How does a binder grip a site made largely of loops and short strands, where greasy side chains lie beside exposed backbone groups that need hydrogen-bond partners? That is the problem posed by this surface of competence protein ComF from Legionellales.

The target sequence, which may be one domain of the protein: MLRFPSACVICSQYHRENCAVCKNCMTLLQPLGHACQYCAFPLPDKDFLVCGQCAKVKPAFDKAFVMYQFEEPLRTLLHQYKYNGALYLRKFLVQLILSALPTEKTKTQCLIPVPLHPQRLRERGFNQAAEFSKHLAKTLKIPCELNLCKKILHTPAQVSLNGKARRNNLRHAFEIKNNAYRHITLVDDLLTTGSTANELAKLFKRQGVERVDIWCCARTC

The starting design, a helical minibinder of 94 residues: SKEEQKEEFLIFFEESHYVQHKLVKSGNSLLLKRKKQFKEVSEEYAETFKEENKKEFLEIVEEFLKDIEKISEEEEKKKQQKYFNKFKKVLEKE

Modelled complex:
């Protein structure tokens, strides 16, 4: 059976790594380095284990696993994947997630994609996190729960509320089906403030989940 | 399987389109080598086809390779989808 080569989307060389980015161009990605043990925010001093925000208010999620900064060239590639339907980048982006995981087998019972707003799903045609979750599930032999979590639409009338009311409505932006999981992993493409993951982790822990991890391709710094 | 190979070709095409368009924008002489390589791989794959589908497939390859040099940055995604769909339709006949 004929096997097709891959073309590196960064350097334009053909290669056999079976993904969109060759081994040499992987070295252009910018690792996070020493980072907060909860949210993976970069720390300048190796004597610290926790960032200022997590030290003040511990997040509901337990640990974010992410290796790379959301900087060039990764910034452009993630944008191509999210907005231009560059589905051929999926394997490469999944490999970035895998690179952040410990060598020990994860004890997570299932992978749960962070839901995309229904309007964004109509505009993009797919949920990026769901595609990552399906591929990760196959690779790691871990169940994937595509329908356990949904994002709820809010009416424009809620936009006229004051800022505190809007934040409270955001806290109720998700529905989670009943489940018996004890350890879950949220999957997303990009970790920013962690507020979405934190809200989801609160909801899952209220249902009896004991540990919530986060797996992402990249983190803003 | 035959269906897996069709999907792998479509991925190879998408990567090649993106890379060739990038080389066109930069005026990089590597473009000629990448066009030749895409053509040669595509011709090898087409040897497995029914004769009528082989001809149609290779016509799409030639059309794509001529068109790639004229694609503007704003047209890249539209043209990629055009050729993706053309390839997909021929491969569905296989």
């Amino acid at each position: 059976m004929l096997r097709f080569p891959s073309a590196c989307v960064i350097c334009s060389q053909y290669h056999r790594e079976n993904c969109a980015v060759c081994k040499n161009c992987m070295t252009l990605l910018q690792p996070l380095g020493h980072a907060c043990q909860y949210c993976a925010f970069p720390l300048p001093d190796k004597d610290f284990l926790v960032c200022g925000q997590c030290a003040k208010v511990k997040p509901a999620f337990d640990k974010a696993f992410v290796m790379y900064q959301f900087e060039e060239p990764l910034r452009t590639l993630l944008h191509q994947y999210k907005y231009n339907g560059a589905l051929y980048l999926r394997k490469f982006l999944v490999q970035l997630i895998l690179s952040a995981l410990p060598t020990e087998k994860t004890k997570t019972q299932c992978l749960i994609p962070v839901p995309l707003h229904p309007q964004r799903l109509r505009e993009r045609g797919f949920n990026q996190a769901a595609e990552f979750s399906k591929h990760l599930a196959k690779t790691l032999k871990i169940p994937c729960e595509l329908n356990l979590c949904k994002k709820i639409l809010h009416t424009p009338a809620q936009v006229s509320l004051n800022g505190k009311a809007r934040r409270n409505n955001l806290r109720h932006a998700f529905e989670i089906k009943n489940n018996a999981y004890r350890h879950i992993t949220l999957v997303d493409d990009l970790l920013t403030t962690g507020s979405t993951a934190n809200e989801l982790a609160k909801l899952f822990k209220r249902q009896g989940v004991e540990r919530v991890d986060i797996w992402c391709c990249a983190r803003t710094c | 399987s035959k269906e897996e190979q069709k999907e792998e070709f479509l991925i190879f095409f998408e990567e090649s389109h993106y890379v060739q368009h990038k080389l066109v924008k930069s005026g990089n002489s590597l473009l000629l080598k990448r066009k030749k390589q895409f053509k040669e791989v595509s011709e090898e794959y087409a040897e497995t086809f029914k004769e009528e589908n082989k001809k149609e497939f290779l016509e799409i390859v030639e059309e794509f390779l001529k068109d790639i040099e004229k694609i503007s940055e704003e047209e890249e995604k539209k043209k990629q989808q055009k050729y993706f769909n053309k390839f997909k339709k021929v491969l569905e006949k296989e």

Every structure and every verdict on binding here comes from computation, not experiment. Each candidate adds mutations to the running best, initially the starting design. Target residues are always marked as such, and all others belong to the binder.

## Candidate 1

Q: What happens with F9→V + E15→D + K22→I + R34→W?

A: The set is predicted to diminish binding, and the binder has no reliable placement. In the starting design, F9 rests on target F4, while E15, K22 and R34 hydrogen-bond to the target backbone. Disturbing those bonds may matter, but no single mutation can be blamed.

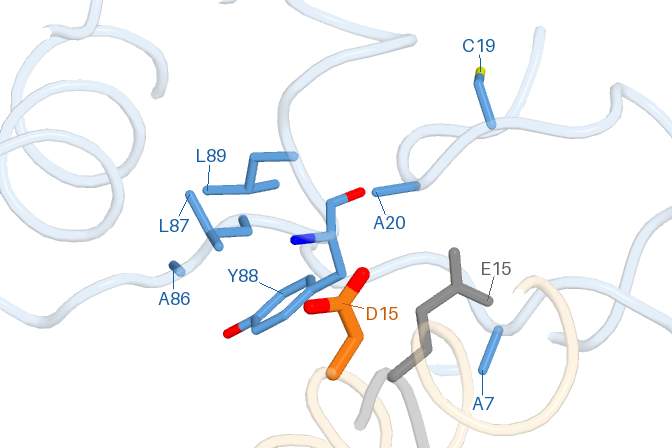
E15→D, overlaid on the earlier pose near target A7 and Y88, with the old side chain gray, the new one orange and target residues blue. The close-ups each come from a single predicted structure, whose polar contacts are dashed; only those that persist from model to model count as bonds in the text.

## Candidate 2

Q: How does F12→A + E15→L + K22→I + R34→K fare?

A: It is predicted to diminish binding greatly. No dependable pose emerges, so we reason from the old contacts. Alanine lacks the ring that covers target F4 and P5, and the leucine and isoleucine side chains cannot replace hydrogen bonds to the backbone of target A7, V9 and I10.

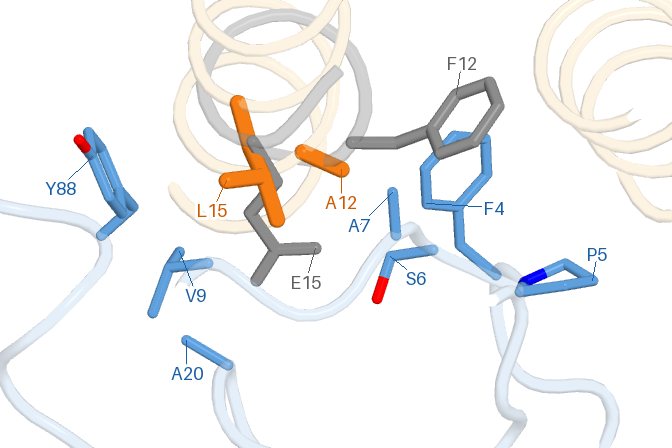
E15→L and F12→A beside target F4, P5, A7 and Y88.

## Candidate 3

Q: What would you expect of Q5→L + E14→Q + E15→N + Y45→F?

A: These mutations are predicted to boost binding, and all enter the running best. On helix 1, Q14 gains hydrogen bonds to the backbone of target G85 and L87, N15 keeps the backbone bond to target A7, and both lie against target Y88. Amides can donate hydrogen bonds as well as accept them, which may suit exposed backbone better than carboxylates do. L5 and F45 both contact target L2 and F4, so they may share the credit, although E44 loosens from target L2.

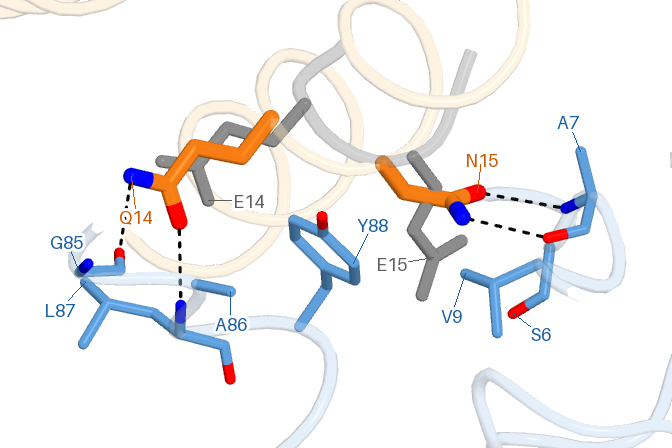
E15→N and E14→Q with target A7, G85, L87 and Y88.

## Candidate 4

Q: What does E8→Q + F12→V do on helix 1?

A: Predicted binding diminishes sharply, leaving no trustworthy pose. Both original residues lean on target F4, and F12 also covers target P5. Valine is probably too short to span that patch, though the lost charge could contribute.

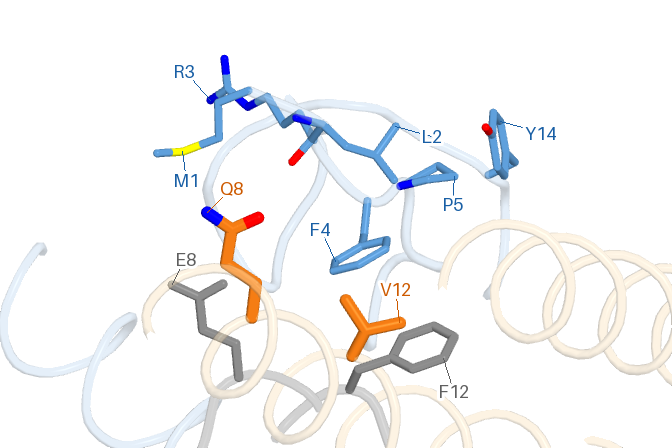
E8→Q and F12→V near target R3, F4 and P5.

## Candidate 5

Q: Where does L5→S + Q80→E lead?

A: Binding is predicted to stay about level, so neither mutation is kept. Serine only grazes target F4, where leucine meets target L2 and F4, and position 80 loses a faint contact with target N84. Both positions appear peripheral.

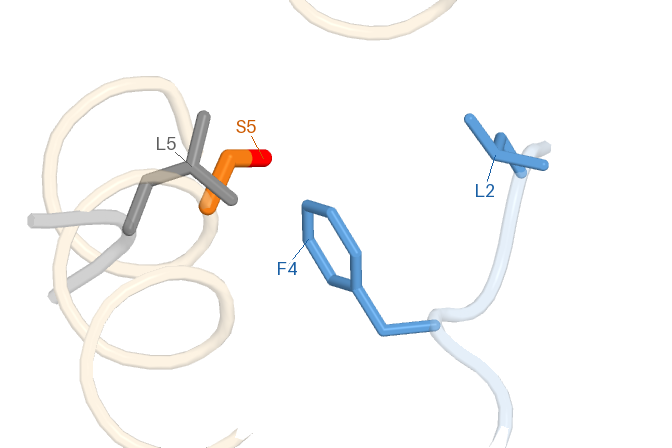
L5→S beside target L2 and F4.

## Candidate 6

Q: How about F9→M + N15→Y + Q37→D + Q80→S?

A: This combination is predicted to diminish binding severely, and its placement is uncertain. N15 sits against target A7 and Y88, where a bulky tyrosine may be unable to keep the backbone bond. The contacts of F9 with target F4 and Q37 with target Y14 are also at stake.

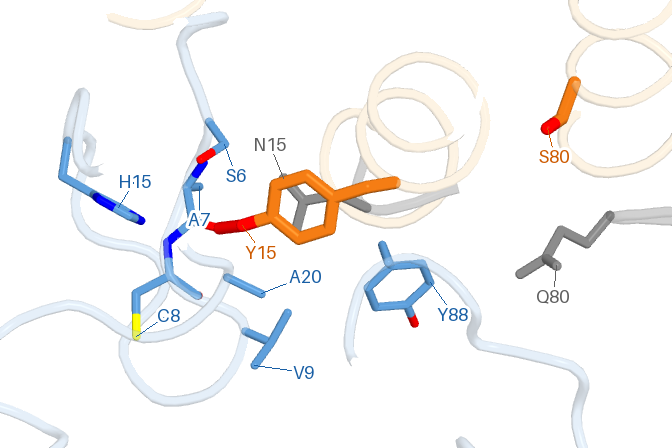
N15→Y and Q80→S, with target S6, A7, V9 and Y88.

## Candidate 7

Q: What follows from V19→F + K22→M + L30→N + Q37→E?

A: Binding is predicted to diminish. The binder shifts, position 19 leaves target A7 and S12, and M22 meets target Q80 instead of bonding to the backbone of target V9 and I10. E37 gains a salt bridge to target R16, apparently too little compensation.

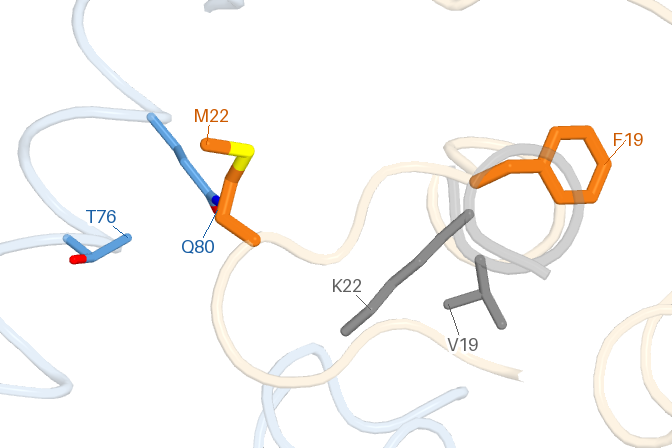
K22→M and V19→F, with the old binder overlaid on the new pose near target T76 and Q80.

## Candidate 8

Q: What is the effect of F9→Y + Q37→F?

A: Little change in binding is predicted, and the running best stands. Y9 still rests on target F4, suggesting that either ring serves. On helix 2, F37 reaches target P5 as well as target Y14, without evident benefit.

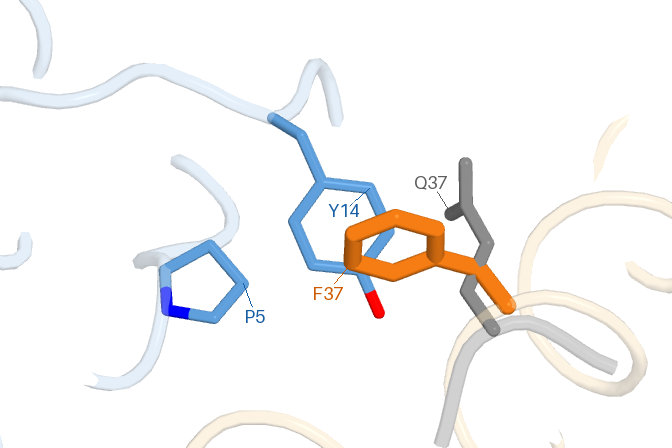
Q37→F beside target P5 and Y14.

## Candidate 9

Q: How does the design respond to S16→M + E44→K?

A: The pair is predicted to boost binding and is carried forward. M16 brushes target A7, whereas serine has no lasting contact, and K44 settles more fully against target L2. Elsewhere, E7 gains a salt bridge to target R90. The longer side chains may add nonpolar coverage, but these modest changes do not reveal which mutation matters.

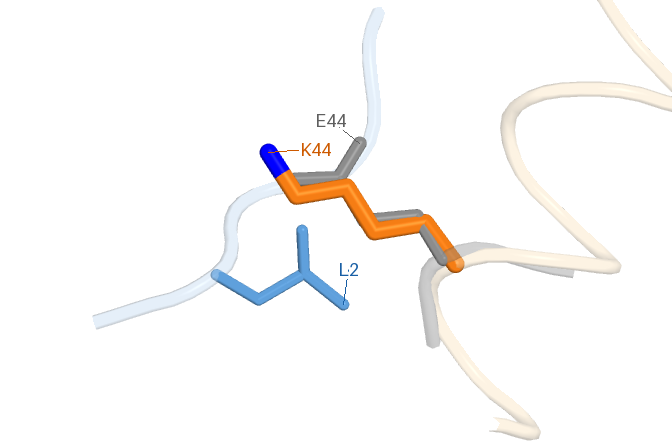
E44→K beside target L2.

## Candidate 10

Q: What comes of Q37→I + K77→S?

A: Together they are predicted to diminish binding. I37 retains contact with target Y14, but serine on helix 4 loses the lysine's hydrogen bond to the backbone of target Y83 and its contact with target N84. That lost reach is the likelier cause.

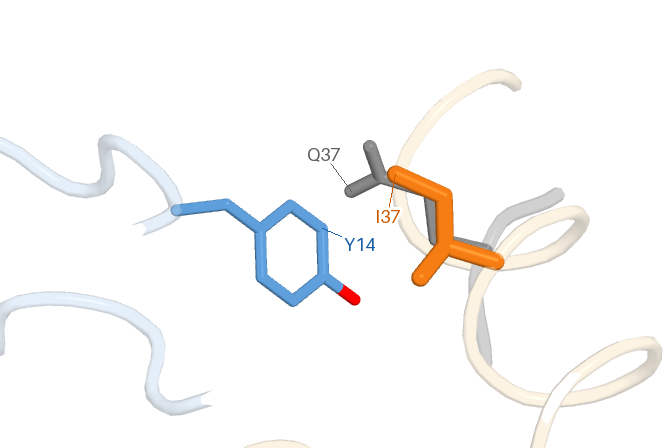
Q37→I beside target Y14.

## Candidate 11

Q: How would you judge L5→V + L30→Y + K77→Y + Q80→M?

A: Predicted binding diminishes steeply, and no convincing arrangement is found. Replacing K77 again puts the bond to target Y83 at risk, while tyrosine may crowd the spot where L30 skims target S12 and Q13. Both explanations are tentative.

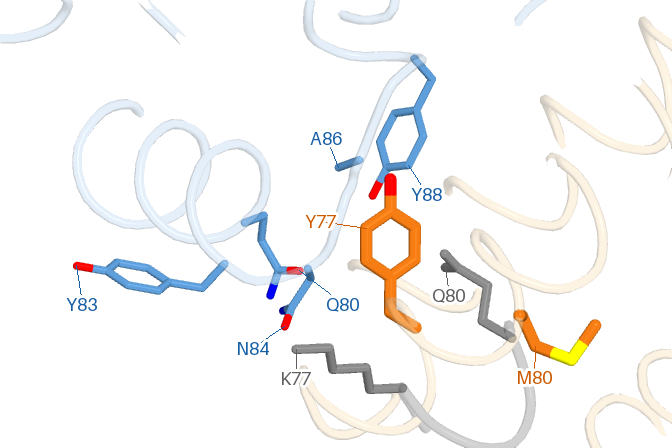
K77→Y and Q80→M, overlaid on the earlier pose near target Y83, N84 and Y88.

## Candidate 12

Q: What does F12→L + F45→Y bring?

A: It is predicted to diminish binding heavily, with no reliable pose. F45 lies on target L2 and F4, but so does the starting design's tyrosine. Suspicion therefore falls on L12, which is greasy but offers target F4 and P5 no flat ring.

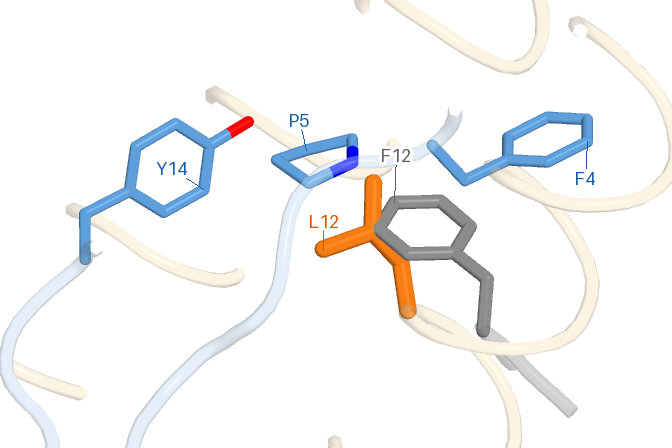
F12→L, overlaid on the earlier pose near target F4, P5 and Y14.

## Candidate 13

Q: And E8→D + Q37→E?

A: Predicted binding is essentially unchanged, so the pair is left behind. D8 still meets target F4, and E37 still meets target Y14. Y18 gains a hydrogen bond to target Q80, with no clear net effect.

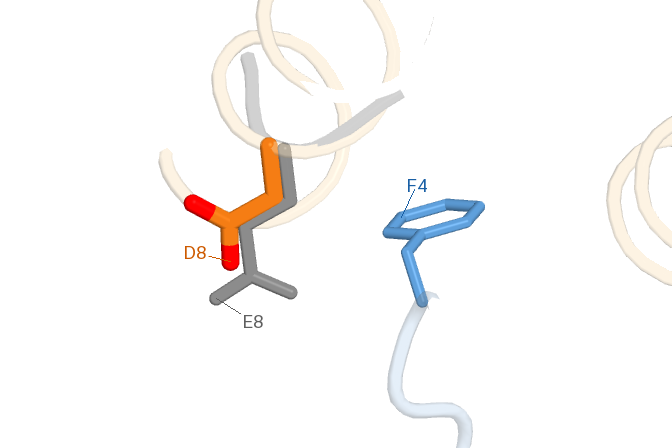
E8→D beside target F4.

## Candidate 14

Q: What results from F9→L + L30→Y?

A: These mutations are predicted to diminish binding greatly, and the binder cannot be placed with confidence. Position 9 loses the ring that faces target F4, and position 30 gains bulk near target S12. Similar changes appear in earlier setbacks, so either could be responsible.

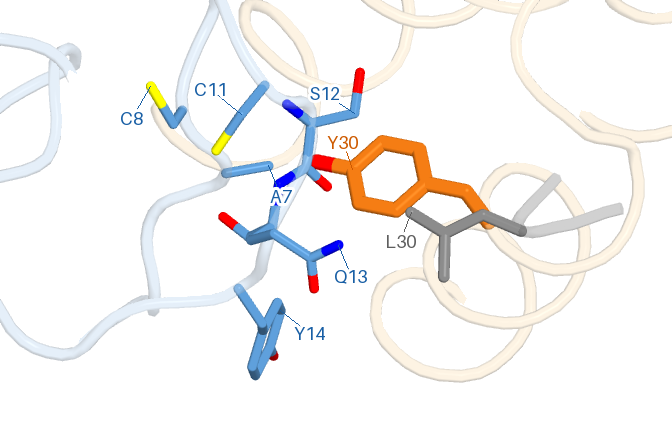
L30→Y, overlaid on the earlier pose near target C11, S12 and Q13.

## Candidate 15

Q: How does F12→Y + V41→E turn out?

A: A boost in binding is predicted, making this the running best. Y12 keeps a ring on target F4 and P5 and adds a hydrogen bond to target Y14. E41 retains valine's contact with target P5 but not target F4, and K44 and F45 release target L2. The new hydroxyl plausibly explains the gain, although it is not tested alone.

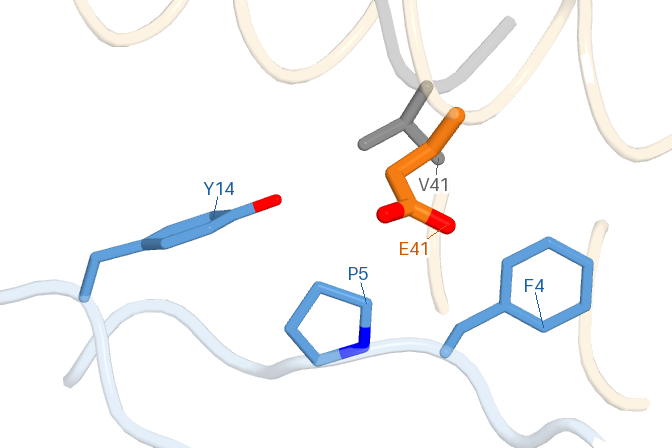
V41→E near target F4, P5 and Y14.

## Candidate 16

Q: What do you make of S1→L + N15→T + K22→M + R34→I?

A: Binding is predicted to diminish drastically, and the pose is unresolved. S1 makes no stable contact, but N15, K22 and R34 all bond to the target backbone. Methionine and isoleucine side chains cannot donate such bonds, and threonine may not reach.

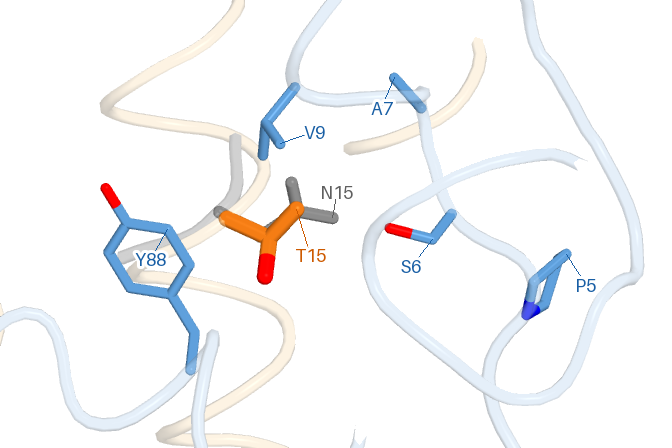
N15→T near target S6, A7 and Y88.

## What the target wants

The overall best is candidate 15, which carries Q5→L + F12→Y + E14→Q + E15→N + S16→M + V41→E + E44→K + Y45→F and is predicted to bind far better than the starting design.

Its sequence: SKEELKEEFLIYFQNMHYVQHKLVKSGNSLLLKRKKQFKEESEKFAETFKEENKKEFLEIVEEFLKDIEKISEEEEKKKQQKYFNKFKKVLEKE

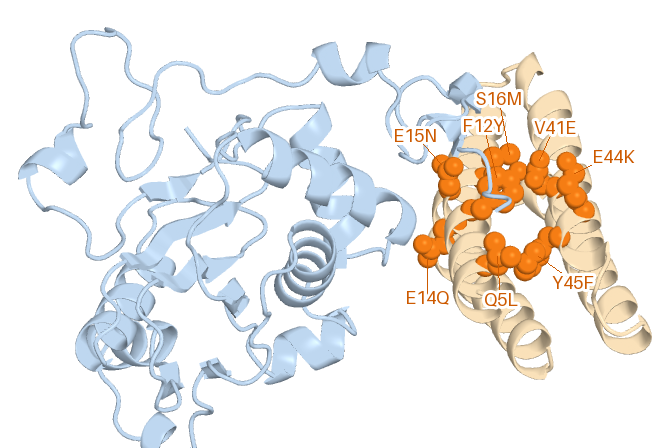
The whole final complex, with the target pale blue, the binder pale orange and side chains that differ from the start as orange spheres.

The predictions favor aromatic rings at binder positions 9 and 12 against target F4, with Y12 also covering target P5 and bonding to target Y14. Nearby on helix 1, I11, Q14, N15 and Y18 gather around target Y88.

They also favor hydrogen-bonding side chains that reach the target backbone. Amides serve at 14, for target G85 and L87, and at 15, for target A7. Long basic residues serve at 22, for target V9 and I10, at 34, for target S12, and at 77, for target Y83. Positions 5, 37 and 80 appear more forgiving.

The predictions argue against removing the rings at 9 or 12, putting nonpolar residues at 15 or 22, shortening K77, or adding bulky rings at 19 or 30. Because every candidate combines mutations, each of these preferences remains an inference.